# Interface edits in a minibinder against human NEURL4

The starting design is an 82-residue helical minibinder that sits against human Neuralized-like protein 4 (NEURL4) through its first and fourth helices. All structures and binding outcomes described here are computed, not measured.

Target sequence: TLEFLENHGKNILLSNGNRTATRVASYNQGIVVINQPLVPQLLVQVRIDFLNRQWTSSLVLGVITCAPERLNFPASACALKRAAWLLRGRGVFHNGLKICEKFGPNLDTCPEGTILGLRLDSSGGLHLHVNGVDQGVAVPDVPQPCHALVDLYGQCEQVTIVNP

Starting binder sequence: SPEEIVEEVKKLIEEALELAEKGDKTKAVELLQKALDLVNKLGDTELQKAVDDALKAIDNGSPWLAELILDEALELAEEKSE

Here is the predicted structure of the unmutated complex.
């Protein structure tokens, strides 16, 4: 079953059989990683459960290709300098650099209840899904194996893994 | 002492980044200017540049970018002092 790994950001509390992640302090230190690598048949989905509008930015969603079990996470996902492809706002970032200015919807505006999904296609393309709708290829050729990552940043205080 | 200055710089930066993400640009800039004054006394030119770049990021409405810049810079500064 899909779960968040026990190795996570310092401000995260896992619950609900490690399928729910809550950021319990501050605005950062909220990185979580899905325990199984992405494969073409797997759609990883999380629901935004709680937002706190006092913060200006919201969650980051993406993938990491290094082994996540013993990784030391930075305060925010966008500080990952290696092996990361991330969606923040409308931008796509690779290892700290913006590689696409505008892809899909603005993640900073997704309301509570939004279901965000990640999957690889057969060519290694990373797809974003929003409420069941495929937004297309965000990253055309992601090295495998990779793991889905969520950074409960800023506004985003709780997400839950949901079945497709 | 230099150690006390580094600890004060770290505290100022952390507080400033939280305020910036809450949208309080004025206070965040104020605290980062105080941090920059202290960094100038340390003579750490890489950290000076990072604080200047973070101030620009906050002014442009990108507090998340300021955090990225400063987290990396503080990590490197702590490595140099070891």
């Amino acid at each position: 079953t899909l779960e968040f790994l026990e190795n996570h950001g310092k401000n995260i509390l896992l619950s609900n059989g490690n399928r729910t992640a809550t950021r319990v302090a501050s605005y950062n230190q909220g990185i979580v990683v899905i325990n199984q690598p992405l494969v073409p048949q797997l759609l990883v989905q999380v629901r935004i459960d709680f937002l706190n509008r006092q913060w200006t930015s919201s969650l980051v969603l993406g993938v990491i290709t290094c082994a996540p079990e013993r990784l030391n996470f930075p305060a925010s996902a966008c500080a990952l300098k290696r092996a990361a492809w991330l969606l923040r706002g409308r931008g796509v970032f690779h290892n700290g650099l913006k590689i696409c200015e505008k892809f899909g919807p603005n993640l900073d505006t997704c309301p509570e209840g939004t279901i965000l999904g990640l999957r690889l296609d057969s060519s290694g393309g990373l797809h974003l899904h929003v409420n069941g709708v495929d937004q297309g290829v965000a990253v055309p050729d992601v090295p495998q194996p990779c793991h889905a990552l969520v950074d409960l940043y800023g506004q985003c205080e709780q997400v839950t893994i949901v079945n497709p | 002492s230099p150690e006390e200055i580094v600890e004060e710089v770290k505290k100022l930066i952390e507080e400033a980044l939280e305020l910036a993400e809450k949208g309080d640009k004025t206070k965040a800039v104020e605290l980062l200017q105080k941090a920059l004054d202290l960094v100038n006394k340390l003579g750490d030119t890489e950290l000076q540049k990072a604080v200047d770049d973070a101030l620009k990021a906050i002014d442009n409405g990108s507090p998340w970018l300021a955090e990225l810049i400063l987290d990396e810079a503080l990590e490197l500064a702590e490595e140099k002092s070891e």

On binder helix 1, E18, E21 and K22 lie against a patch of target loops bearing Y27, W55 and Y153, and E21 hydrogen-bonds to target T56 and S57. On helix 4, W64 rests against target R88, F93 and Y153, while E67 hydrogen-bonds to target N28 and Y153. Further along, L68 meets target C78 and A79, and E72 forms a salt bridge with target K81. This design is the first lead, and each variant is built on and compared with the current lead.

## 1. E21→M, K25→L, S62→D

Together, E21→M, K25→L and S62→D are predicted to diminish binding greatly. Methionine cannot reproduce the side-chain hydrogen bonds of E21 to target T56 and S57, whereas binder K25 and S62 have no stable contacts to lose. The variant cannot be placed reliably on the target, however, so the cause is unresolved. The starting design remains the lead.

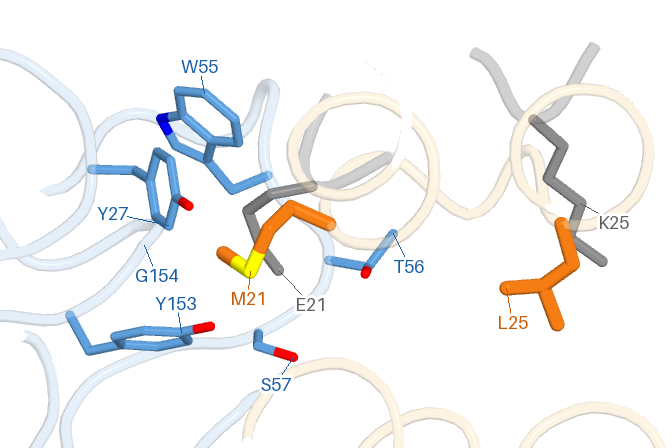
E21→M and K25→L near target Y27, W55 and T56, with old side chains in gray, new ones in orange and target residues in blue. In every panel, a dashed line is a polar contact in that particular model; the text counts only contacts that most of the models share.

## 2. E21→S, K22→L, W64→T

The variant carrying E21→S, K22→L and W64→T is predicted to bind far more weakly and is dropped. Threonine offers much less surface than tryptophan to target R88, F93 and Y153, which may matter. But the other edits alter residues beside target W55, and the new pose is too uncertain to separate their effects.

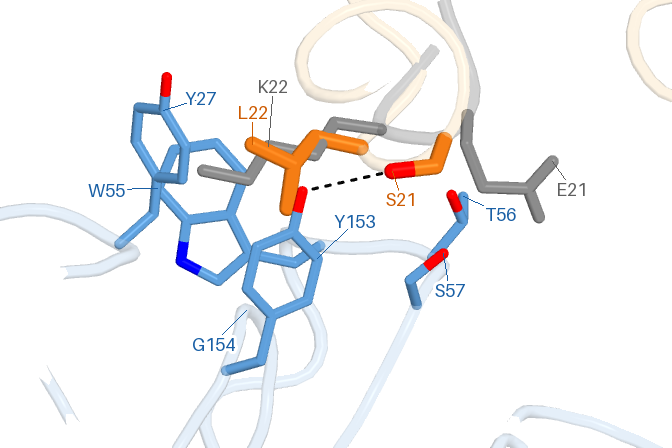
E21→S and K22→L near target Y27, W55 and T56, with the old binder superimposed on the new pose.

## 3. K22→T, L68→T, E72→Y

Combining K22→T, L68→T and E72→Y is predicted to diminish binding sharply, so the lead stands. The original side chains touch target W55, C78, A79 and K81; their replacements cannot be located with confidence. Losing the charge opposite target K81 could contribute, as could placing two β-branched threonines in helices.

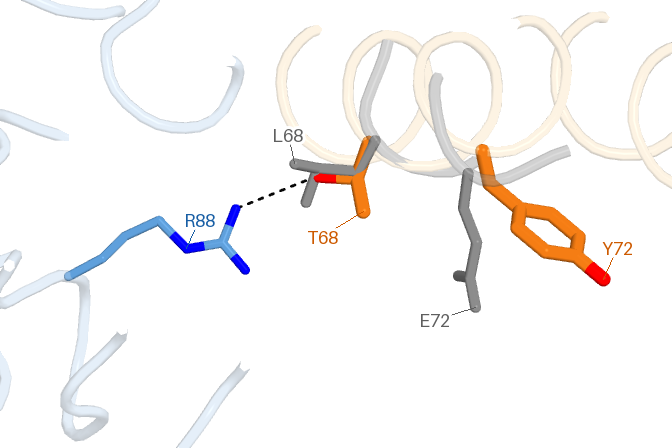
L68→T and E72→Y with target R88, the old binder overlaid on the new pose.

## 4. L17→I, E21→S, L47→F, S62→D

With L17→I, E21→S, L47→F and S62→D, the design is predicted to bind more tightly and becomes the current lead. D62 gives a previously unengaged loop position a salt bridge to target R88, and I17 settles against target Y27, which leucine only grazes. S21 gives up the glutamate's side-chain hydrogen bonds but keeps the backbone bond to target T56. F47 makes no lasting target contact.

Elsewhere, binder W64 gains target V60 and C78, E67 leaves target Y27 and N28 for S76, and E18 loses target W55. The new charge pair and closer packing plausibly help, though no edit is tested alone.

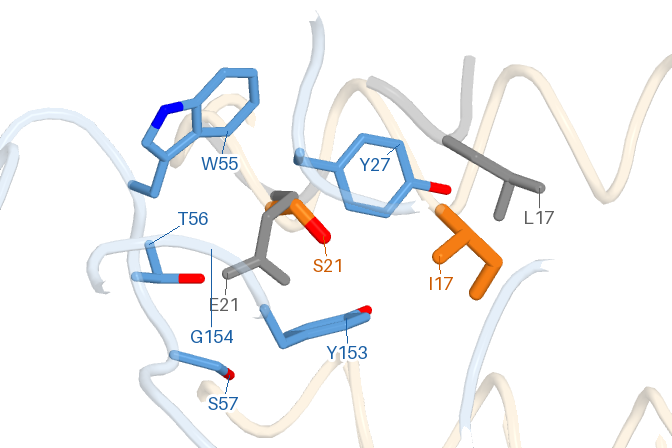
E21→S and L17→I beside target Y27, W55, T56 and Y153.

## 5. E72→W

On its own, E72→W leaves predicted binding essentially unchanged and is not adopted. The salt bridge to target K81 gives way to packing against that lysine and a hydrogen bond to the backbone of target G96, apparently an even exchange.

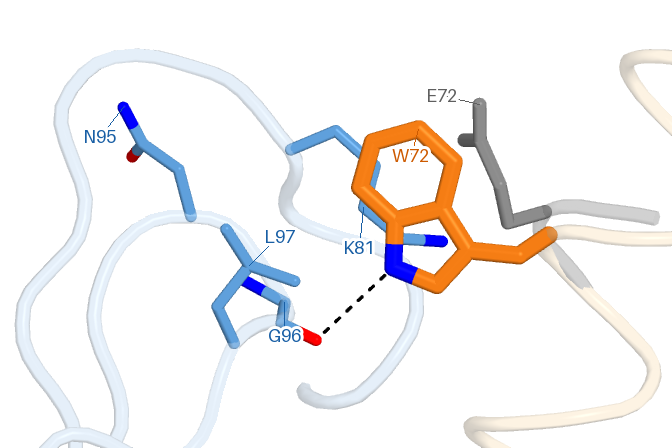
E72→W beside target K81, G96 and L97.

## 6. E18→Y, S21→M

The pair E18→Y and S21→M is predicted to boost binding greatly, and both edits are carried forward. Y18 spans target Y27 and W55, where glutamate reaches only Y27. M21 keeps serine's contacts, including the backbone bond, and extends the packing to target T56 and Y153.

Larger, less polar side chains probably cover this aromatic patch better, although the share of each edit is unknown. M21 and D62 also occur in variant 1, suggesting that its loss reflects K25→L or the different surrounding sequence.

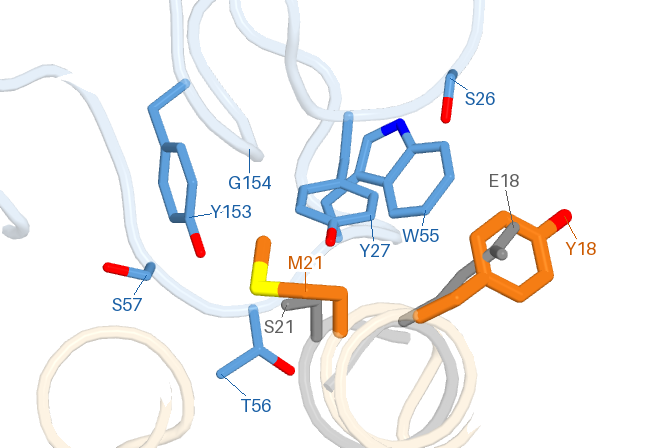
S21→M and E18→Y with target Y27, W55, T56 and Y153.

## 7. W64→E

The single edit W64→E yields a variant predicted to bind far more weakly, and tryptophan is retained. In the current lead, its ring contacts target V60, C78, L86, R88, F93 and Y153. Glutamate forms a salt bridge with target R88 and a hydrogen bond to S57, but abandons V60, C78, L86 and F93. Binder D62 also loses its bridge to target R88, and binder E67 shifts partners. The new polar bonds seem a poor substitute for filling this largely hydrophobic site.

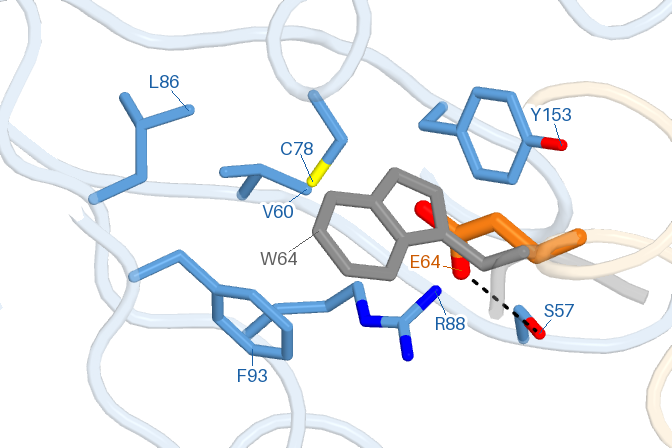
W64→E among target S57, V60, C78, L86, R88, F93 and Y153.

## 8. N60→K, L65→F, E72→Q

Predicted binding holds level after N60→K, L65→F and E72→Q, and the current lead stays. F65 lies against target F93 and K98, whereas leucine only brushes R88 and F93. Q72 replaces the salt bridge to target K81 with a hydrogen bond, and binder K60 finds no stable partner. Small gains and losses may cancel, or each may be negligible.

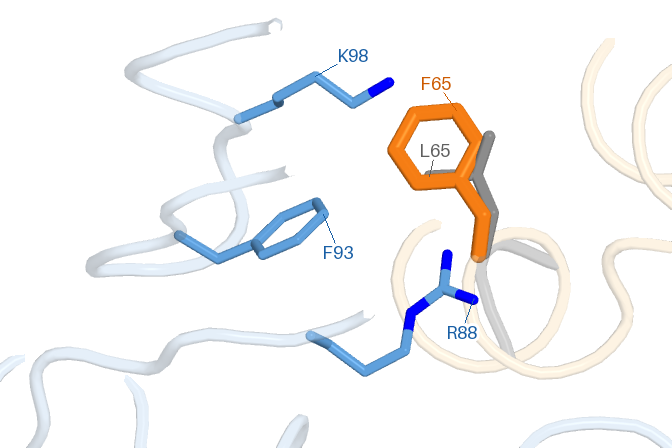
L65→F near target R88, F93 and K98.

## 9. K49→E

K49→E is predicted to make no appreciable difference to binding and is not kept. Neither side chain at this helix 3 position engages the target, which probably explains why the charge reversal is tolerated.

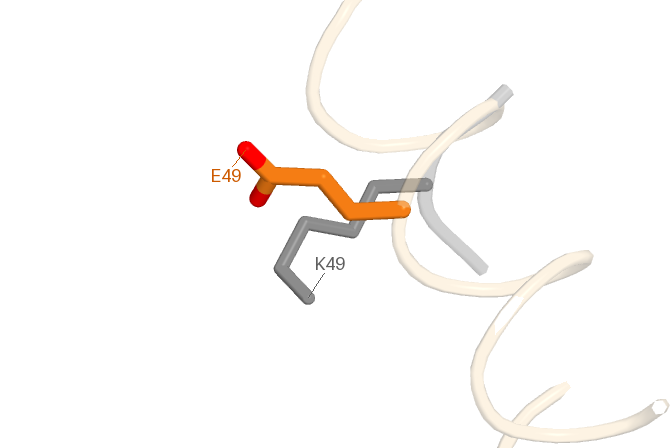
K49→E, with no target residue near enough to be shown.

## 10. N60→E, L65→Y, E72→W

A variant with N60→E, L65→Y and E72→W is predicted to bind about as tightly as the current lead and is set aside. Y65 reaches target F93 and K98, W72 again meets target K81 and G96, and binder E60 makes no persistent contact. Binder E75 picks up a salt bridge to target K81, while W64 loses target L86. The added contacts bring no evident net benefit.

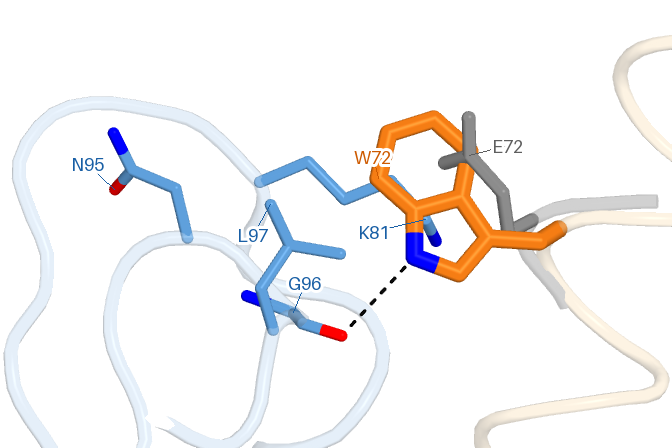
E72→W with target K81, N95, G96 and L97.

## 11. V6→I, E72→W, L76→F

V6→I, E72→W and L76→F are together predicted to boost binding slightly, making this variant the current lead. W72 trades the glutamate's salt bridge for packing against target K81, G96 and L97, plus the hydrogen bond to G96. As in variant 10, binder E75 pairs with target K81 and W64 loses target L86.

Neither I6 nor F76 contacts the target consistently. Since E72→W alone is neutral, they may help by adjusting how the binder's helices sit, but the contacts do not establish this.

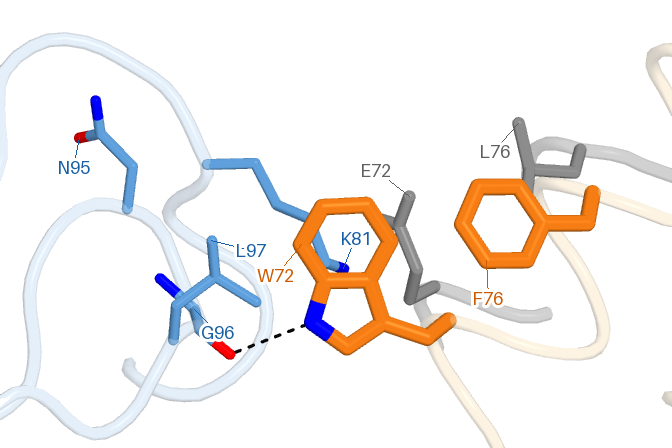
E72→W and L76→F, shown with target K81, G96 and L97.

## 12. K22→W

With K22→W, predicted binding is much the same, so lysine stays. Tryptophan preserves the contact with target W55 and adds packing and a backbone hydrogen bond to target Q54. The contacts do not explain why this yields no gain.

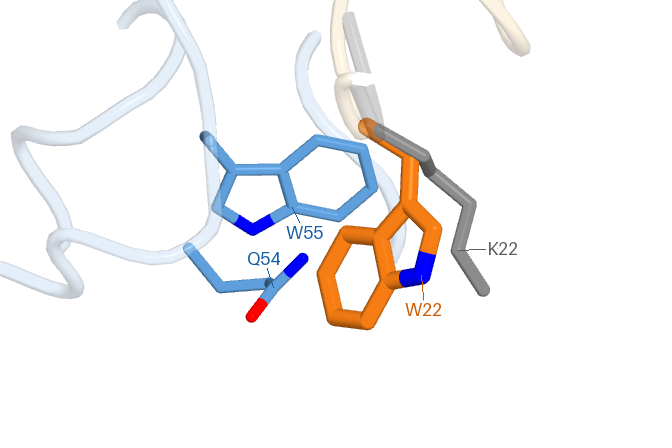
K22→W beside target Q54 and W55.

## 13. V9→I, N60→K, L65→Y

Introducing V9→I, N60→K and L65→Y is predicted neither to boost nor to diminish binding, and none is carried forward. Binder positions 9 and 60 lack stable target contacts before and after. Y65 exchanges a glancing contact with target R88 for packing against F93. As in variants 8 and 10, an aromatic ring here appears to add little.

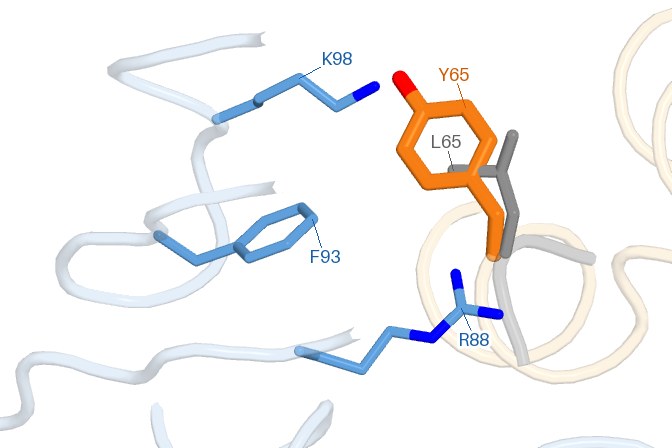
L65→Y near target R88, F93 and K98.

## 14. M21→L

The M21→L variant is predicted to bind on a par with the current lead, which keeps methionine. Leucine retains target Y27, W55 and Y153 and the hydrogen bonding to T56. Binder positions 21 and 63 stop packing against target T56, while binder A20 gains a backbone hydrogen bond to it. Either hydrophobic side chain seems to suit the site.

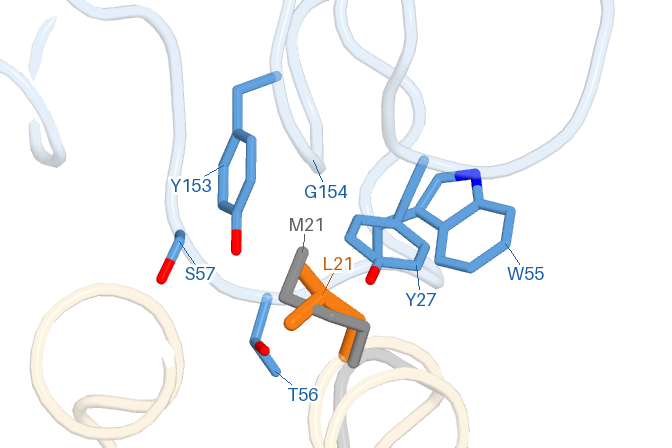
M21→L among target Y27, W55, T56 and Y153.

## The final design and what the target favors

The best design is variant 11, which is predicted to bind far more tightly than the start and has a confidently modelled interface. It carries V6→I, L17→I, E18→Y, E21→M, L47→F, S62→D, E72→W and L76→F.

Final binder sequence: SPEEIIEEVKKLIEEAIYLAMKGDKTKAVELLQKALDLVNKLGDTEFQKAVDDALKAIDNGDPWLAELILDWALEFAEEKSE

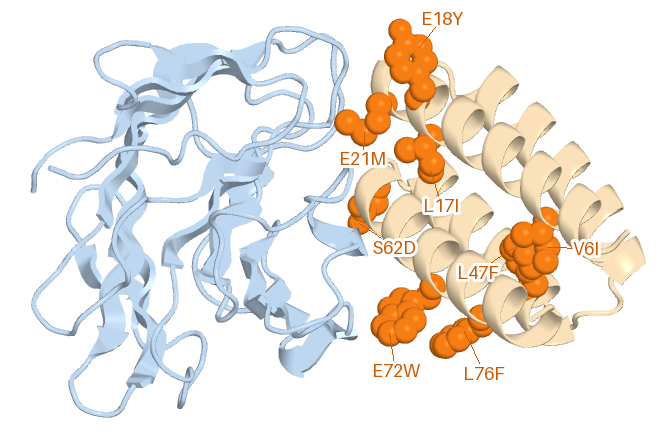
The final complex, with the target in pale blue, the binder in pale orange and side chains that differ from the start as orange spheres.

On helix 1, the predictions favor hydrophobic and aromatic cover for target Y27, W55 and Y153: isoleucine at 17, tyrosine at 18, and methionine or leucine at 21, with the backbone of 21 bonded to target T56.

On helix 4, they favor tryptophan at 64 against target V60, C78, R88, F93 and Y153, with leucine at 68 extending the nonpolar surface. Acidic residues surround this core: D62 pairs with target R88, E67 hydrogen-bonds to target S76 and Y153, and D71 and E75 pair with target K81. Position 72 accepts either glutamate or tryptophan.

Aromatic residues at 22 or 65 and charge changes at 49 or 60 show no predicted advantage. The combinations containing K25→L or L68→T warrant caution, though neither edit is isolated. Above all, the predictions argue against replacing W64 with a smaller polar or charged residue, even one that offers a salt bridge.